# Nanobody contacts on a Burkholderiales coiled coil domain-containing protein

A glutamate, one helical turn from a leucine and next to a methionine, sits at the centre of this site on a coiled coil domain-containing protein from Burkholderiales. The binder is a 126-residue nanobody. All structures and changes in binding described here are predicted, not measured.

Target sequence: MSKKDVYIAKMNLQIAEMNETMRETMDELETKAKDARDDARDKYKEEIVKLREQSALAGQKLESMKTTAEDGWDSMVTEMEKVRDALVSSFNHFKSQIK

Starting nanobody: EVQLVESGGGVVQPGGSLRLSCAASGFDFSKASFYWYRQAAGIERELIASIKANGRAFYVDSVKGRFTISRDNSENTMYLQMNSLRAEDTGLYYCAKPNDDGFSPFLGLDEDDMVWGQGTLVTVSS

Predicted starting complex, target first:
């Protein structure tokens, strides 16, 4: 297994962990939403949709890395890590708002 | 002192099964996430599975459907059940945990900041 294959497998797992964490957070939100105002509940749902879109973009970026030539690989890793870090930051911000 | 000790490795024929154990001490097991890695000779150590404190498990594609990670908080032990073993599964298997017990889902993937066990050898050969 090449260095690229190891990296891609790790990032796939990271994205899967984030997606499951978002699903768990949505389930918590639905429980809390029984007591929340309709406009607050809609805002939380909009934030989750945005996070899912960011995660989907991260997955698409990772798929394109499977075919990236050697001389473009370091740049793609840098971009992928920026996307991952932005997703983590967005999720942590969102999670702090629903507590 | 934080310690992780793997066991359960051995020699098995293709198609066979093994169950690995990772015994943990020196920290609150119930709050930690854990990872299984493997390393074949001459290859970088590769992540194969993770389990979160809540028991949710994740796998790389090469082991999905064949390997199952689990945890027993009462025994402070994580497990890896390996079924349908193939020659390419041969290697030294490590359990690992992040030094930080943070709340981020990505904390356990900084390999430079983990506690590692010594490894247990799995050999799949006829």
């Amino acid at each position: 297994m090449s260095k690229k294959d190891v990296y891609i497998a790790k990032m796939n797992l990271q994205i899967a962990e984030m997606n499951e964490t978002m699903r768990e957070t949505m389930d918590e939100l639905e429980t809390k939403a029984k007591d929340a105002r309709d406009d607050a509940r809609d805002k939380y749902k909009e934030e989750i949709v945005k996070l899912r879109e960011q995660s989907a973009l991260a997955g698409q970026k990772l798929e394109s890395m499977k075919t990236t030539a050697e001389d473009g690989w370091d740049s793609m890793v840098t971009e992928m890590e920026k996307v991952r870090d932005a997703l983590v930051s967005s999720f942590n911000h969102f999670k702090s708002q629903i507590k | 002192e934080v310690q992780l000790v793997e066991s359960g490795g051995g020699v098995v024929q293709p198609g066979g099964s093994l169950r690995l154990s990772c015994a943990a001490s020196g920290f609150d097991f119930s709050k930690a996430s854990f990872y299984w890695y493997r390393q074949a000779a001459g290859i970088e150590r590769e992540l194969i599975a993770s389990i979160k404190a809540n028991g949710r498990a994740f796998y790389v594609d090469s082991v999905k459907g064949r390997f199952t990670i689990s945890r027993d908080n009462s025994e402070n032990t994580m497990y890896l059940q390996m079924n349908s073993l193939r020659a390419e599964d041969t290697g030294l298997y490590y359990c690992a945990k992040p030094n930080d017990d943070g709340f981020s889902p990505f904390l356990g993937l900084d390999e430079d900041d983990m506690v590692w066990g010594q490894g247990t050898l799995v050999t799949v050969s006829s």

Numbering runs sequentially along each chain rather than following an antibody scheme. Target residues are labelled as such, and all others belong to the binder.

The central glutamate, target Glu17, initially accepts a hydrogen bond from Ser50. Nearby in CDR2, Phe58 lies against target Leu13, Ala16, Glu17 and Glu20, while CDR3 reaches target Gln14, Met18 and Val88. Each trial modifies the current lead, beginning with this design.

## CDR2 and CDR3 around the acidic helix

Trial 1 combines Y35E, K52R and R56H, a heavy loser for predicted binding. Lys52 and Arg56 originally form salt bridges with target Glu24 and Glu20, respectively, but the variant cannot be placed reliably. An acid at CDR1 position 35, near target Glu17, and less positive charge at 56 may both suit this acidic surface poorly.

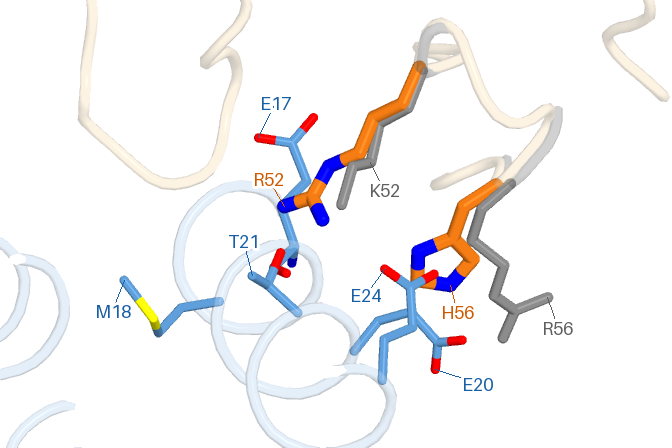
K52R and R56H are overlaid on the earlier pose near target Glu20, Thr21 and Glu24, with old side chains gray, new ones orange and target residues blue. Only one of the repeated predictions is pictured each time, with dashes for its possible hydrogen bonds; a bond that most other predictions lack is treated as absent in the text.

In trial 2, the F106L, G108A and L109T variant is predicted to outperform the current lead and replaces it. Leu106 trades the ring's packing for a backbone hydrogen bond to target Gln14, and Phe103 gains target Met18. Positions 108 and 109 make no stable contact and Lys52 loses its salt bridge, so the contacts do not readily explain the gain.

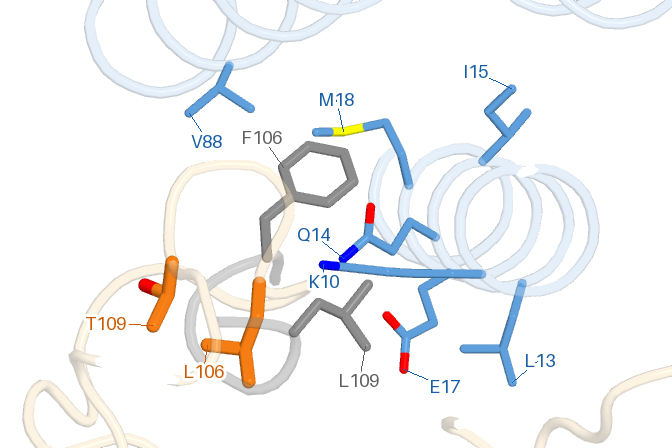
F106L and L109T are shown with target Gln14, Met18 and Val88.

Relative to the current lead, trial 3 (N54S, R56K and P105Y) is expected to bind about the same and is not kept. Ser54 preserves a hydrogen bond to target Glu24, while Lys56 lacks the salt bridge. Tyr105 only grazes target Glu17, but a new hydrogen bond there from Tyr35 may compensate.

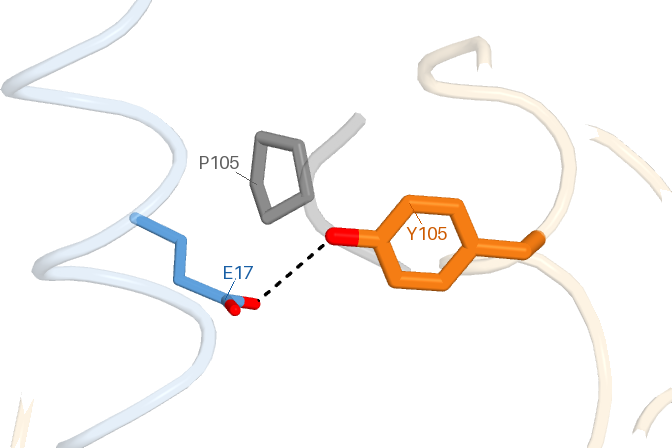
P105Y is shown beside target Glu17, with the old binder overlaid on the new pose.

Trial 4, N54R with L106F, is neutral for predicted binding and is set aside. Position 54 exchanges its hydrogen bond for a salt bridge to target Glu28, and position 106 exchanges its own for packing against target Met18 and Phe91. These trades apparently balance.

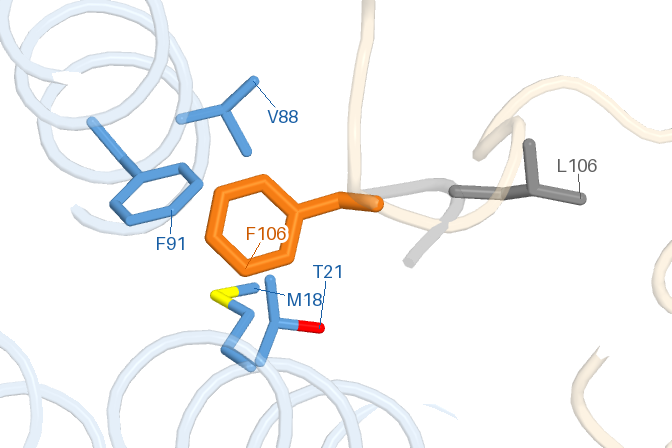
L106F is shown with target Met18, Thr21, Val88 and Phe91.

In trial 5, the R56E, Y59D and L107H variant performs far worse than the current lead in the predictions and has no dependable pose. Glu56 plausibly repels target Glu20, although the second new acid or the loss of leucine packing against target Arg84 may also matter.

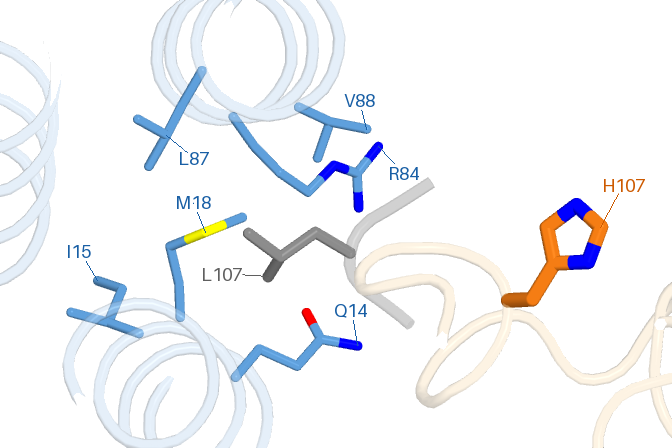
L107H is overlaid on the earlier pose near target Met18, Arg84 and Val88.

Trial 6 (Y35F, Y59Q and F103Y) is expected to bind far worse, and its placement is uncertain. In the current lead, Phe103 meets target Met18, Val88 and Phe91, a nonpolar patch where burying a hydroxyl could be costly. The two replaced tyrosines make only marginal contact but might support the binder's fold.

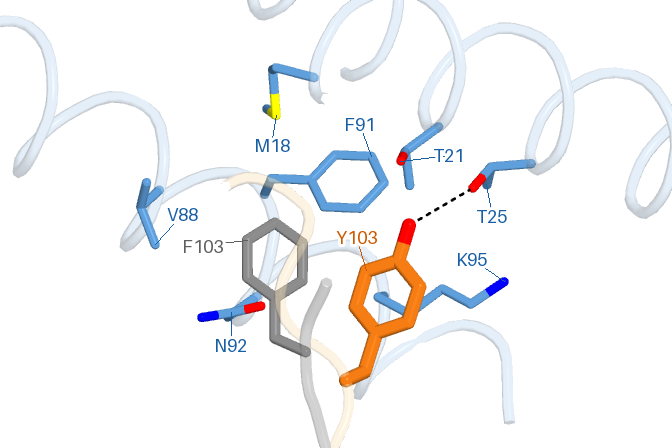
F103Y is shown with target Met18, Val88 and Phe91.

Trial 7 brings S50D, F58M and Y59L, a heavy predicted loser with no trustworthy pose. Aspartate puts a negative charge where serine bonds to target Glu17, and methionine removes a flat ring from the helix surface. Either could disrupt docking.

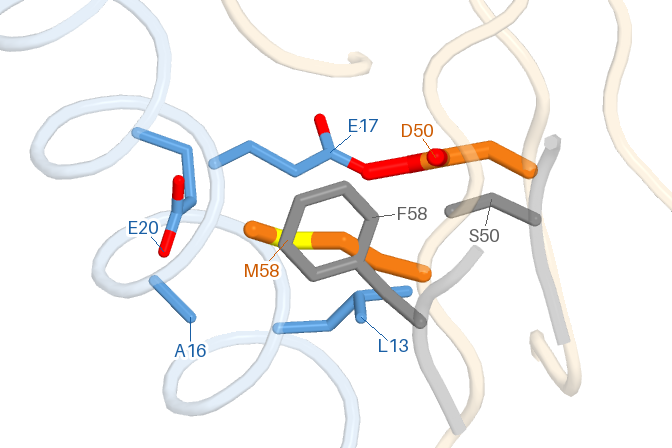
F58M and S50D are shown with target Leu13, Ala16, Glu17 and Glu20.

## The middle of CDR3 and the CDR2 face

In trial 8, the S104R, P105A and D112E variant outperforms the current lead in the predictions and is carried forward. Arg104 merely brushes target Asn92, Ala105 gives up proline's contact with target Glu17, and Glu112 has no steady partner. The contacts leave the gain unexplained, though removing proline may relax the loop.

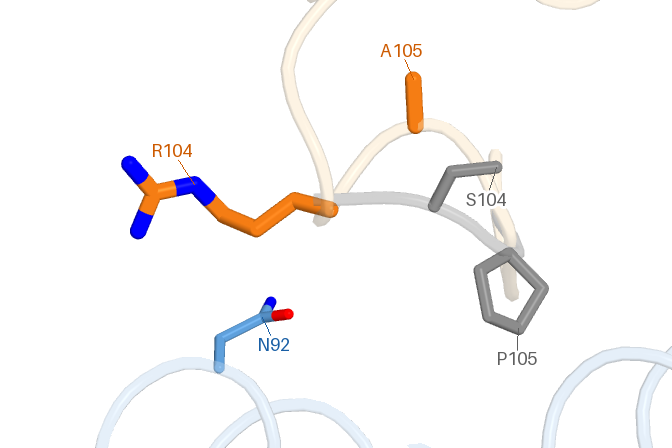
P105A and S104R are shown near target Asn92, with the old binder overlaid on the new pose.

Trial 9 (R56K and R104S) is expected to bind much like the current lead, which stays. Here lysine retains both packing and the salt bridge with target Glu20, and Ser104 gives up only a marginal contact.

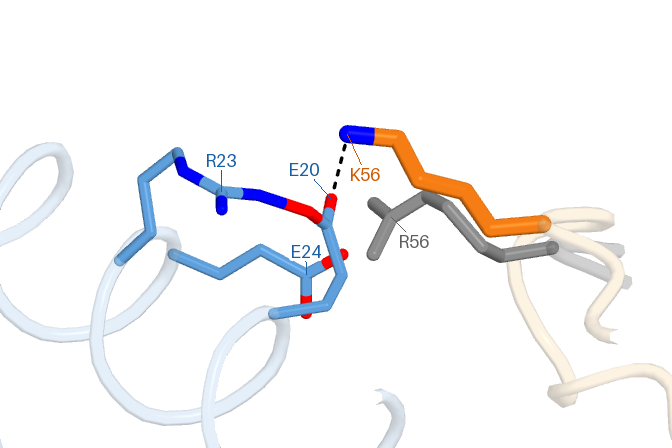
R56K is shown with target Glu20, Arg23 and Glu24.

Trial 10, comprising N54S, R104S and A105P, is a loser for predicted binding. Ser54 lacks the hydrogen bond to target Glu24, Pro105 makes only glancing contacts, and Phe103 leaves target Asn92. Both serine edits appear in earlier neutral variants, which casts suspicion on proline without isolating it.

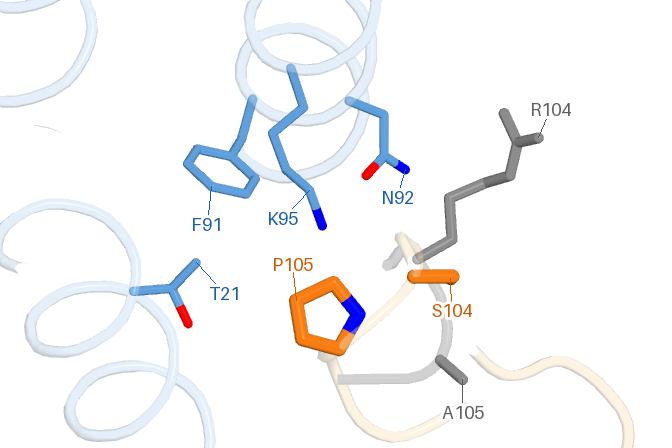
A105P and R104S are shown with target Thr21, Phe91, Asn92 and Lys95.

In trial 11, the R56G, F58T and R104Q variant is predicted to fall far below the current lead. No reliable pose emerges, plausibly because glycine and threonine cannot replace the salt bridge and broad aromatic packing around target Glu20.

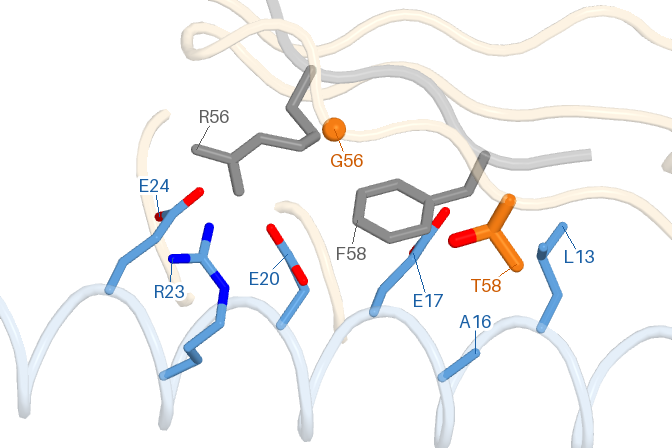
F58T and R56G are shown with target Leu13, Ala16, Glu17 and Glu20.

Relative to the current lead, trial 12 (Y35L, F58L and L107I) is expected to bind far worse. Leu35 makes no stable contact, Leu58 no longer reaches target Glu20, and Ile107 loses target Gln14. New packing elsewhere in CDR3 apparently cannot make up for these losses.

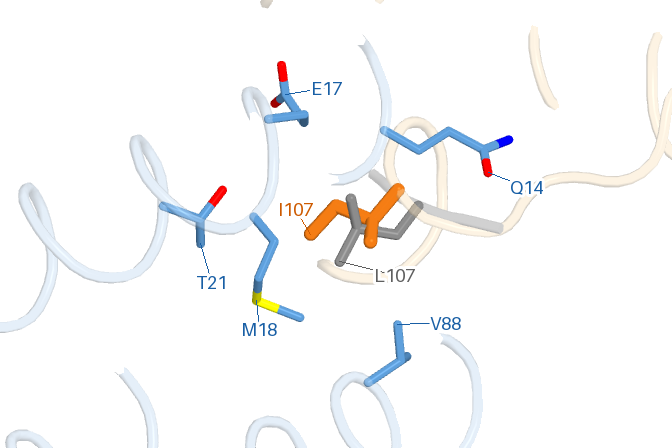
L107I is shown with target Gln14, Glu17, Met18 and Val88.

Trial 13 pairs F103T with R104S, a large winner for predicted binding that becomes the current lead. Thr103 relinquishes the ring's contacts with target Thr21, Phe91 and Asn92. Leu106 takes over target Met18 and Val88 from Leu107 and gains a backbone hydrogen bond to target Asn92. Removing bulk may let the loop reseat, although neither edit is tested alone.

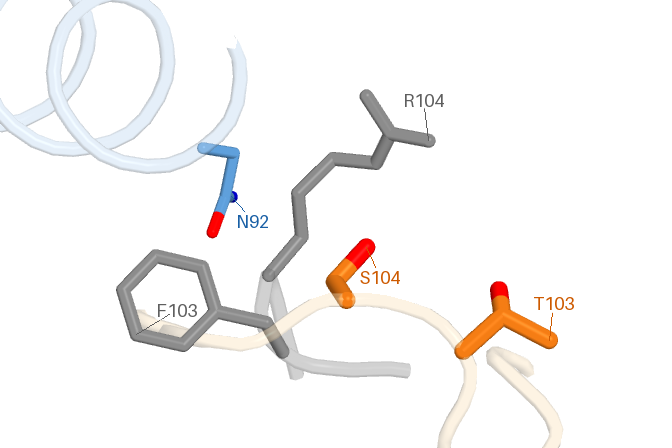
F103T and R104S are shown near target Asn92, with the old binder overlaid on the new pose.

## The nonpolar patch and its charged borders

In trial 14, the R56Y, Y59I and S104T variant performs far worse than the current lead in the predictions. Tyr56 still touches target Glu20 but cannot form a salt bridge. Glu44 also loses its pairing with target Lys3, and Leu106 its backbone bond, suggesting a shift across the interface.

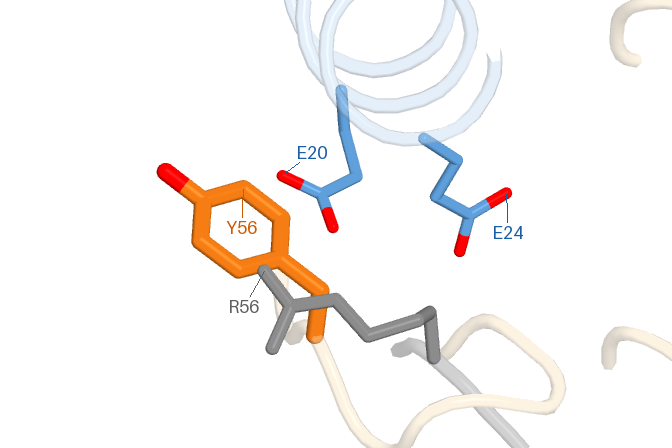
R56Y is shown with target Glu20 and Glu24.

Trial 15 (L106V, D110K and E111D) is expected to bind worse. Leu106 spans target Met18, Thr21, Val88 and Phe91, whereas the shorter valine keeps only the threonine. Reversing the charge at 110 removes salt bridges to target Lys10 and Arg84, while Asp111 preserves its position's bridge to that lysine.

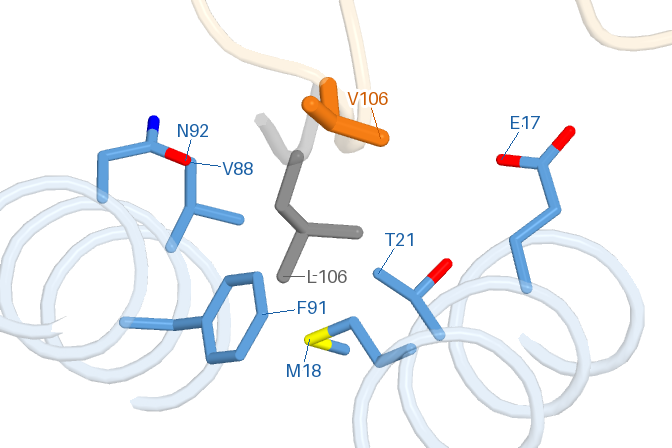
L106V is shown with target Met18, Thr21, Val88 and Phe91.

Trial 16 combines R56K, G102D and L106A, a heavy loser for predicted binding. Alanine seems too small to cover the nonpolar patch, and Lys56 lacks the bridge to target Glu20. New salt bridges, including one from Asp102 to target Lys95, apparently do not compensate.

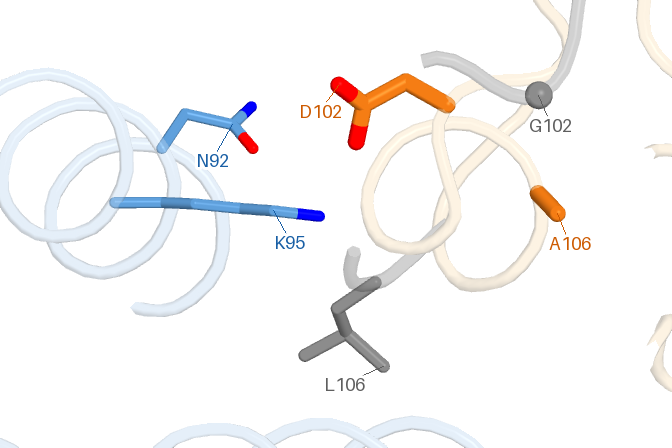
L106A and G102D are shown near target Asn92 and Lys95, with the old binder overlaid on the new pose.

In trial 17, the Y35K, F58R and A108S variant is predicted to fare far worse than the current lead and has no credible pose. Added positive charge near the acidic helix may not repay the loss of Phe58, and serine could disturb the packing of position 108 against target Arg84.

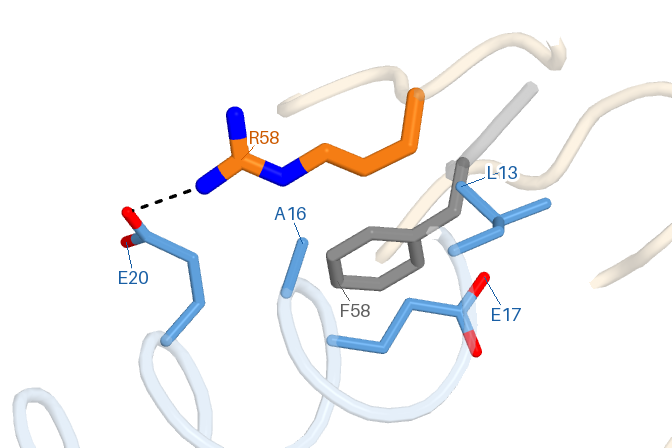
F58R is shown with target Leu13, Ala16, Glu17 and Glu20.

Relative to the current lead, trial 18 (L106I and T109S) is expected to bind far worse. Ile106 loses target Val88 and the backbone bond to target Asn92, Ser109 loses the backbone bond to target Gln14, and both Asp110 salt bridges disappear. Such broad effects from conservative edits suggest that the loop depends on precise side-chain shape.

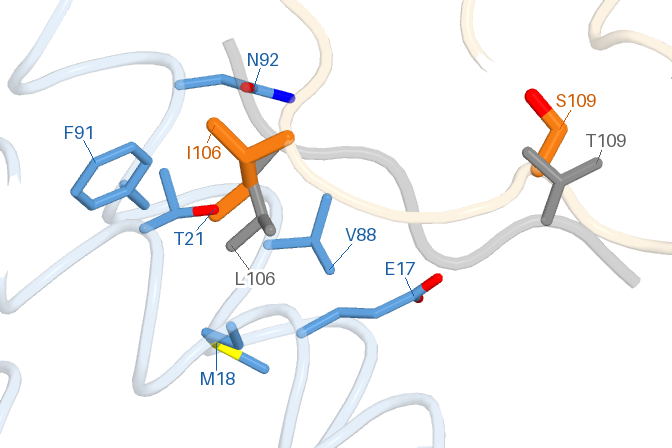
L106I and T109S are shown with target Met18, Val88, Phe91 and Asn92.

## The whole interface

The best design comes from trial 13 and carries F103T, P105A, F106L, G108A, L109T and D112E, with position 104 back to serine. Its interface is modelled with confidence, and it is predicted to bind far better than the start.

Final nanobody: EVQLVESGGGVVQPGGSLRLSCAASGFDFSKASFYWYRQAAGIERELIASIKANGRAFYVDSVKGRFTISRDNSENTMYLQMNSLRAEDTGLYYCAKPNDDGTSALLATDEEDMVWGQGTLVTVSS

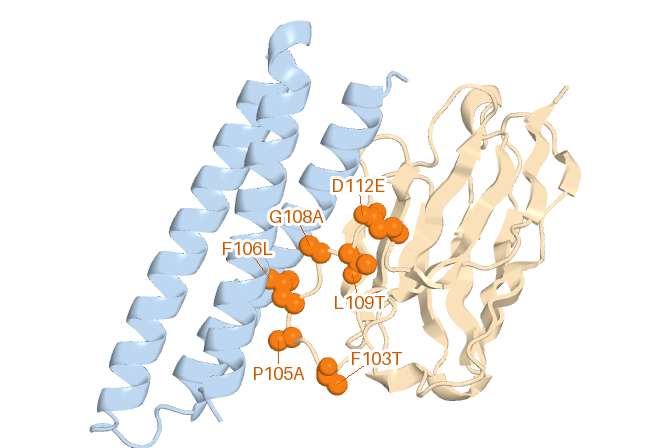
The final complex shows the target in pale blue and the binder in pale orange, with side chains that differ from the start as orange spheres.

Along the acidic helix, the predictions favor hydrogen-bonding Ser50 and Asn54 opposite target Glu17 and Glu24, a cation at 56 opposite target Glu20, and the aromatic ring of Phe58. Arginine holds that salt bridge more consistently than lysine. Framework residues extend the interface, with Glu44 pairing with target Lys3 and Leu47 covering target Lys10 and Leu13.

In CDR3, they favor small residues at 103 to 105, Leu106 on the patch around target Met18, Val88 and Phe91, and Ala108 against target Arg84. Backbone hydrogen bonds join positions 105 and 106 to target Asn92, and Thr109 to target Gln14. Acids at 110 and 111 complement target Lys10, and the first also pairs with target Arg84.

The predictions disfavor variants with acids facing the target's glutamates, replacements for Tyr35, Phe58 or Tyr59, or a shorter or β-branched residue at 106. Because every trial combines edits, these preferences for individual positions remain inferences.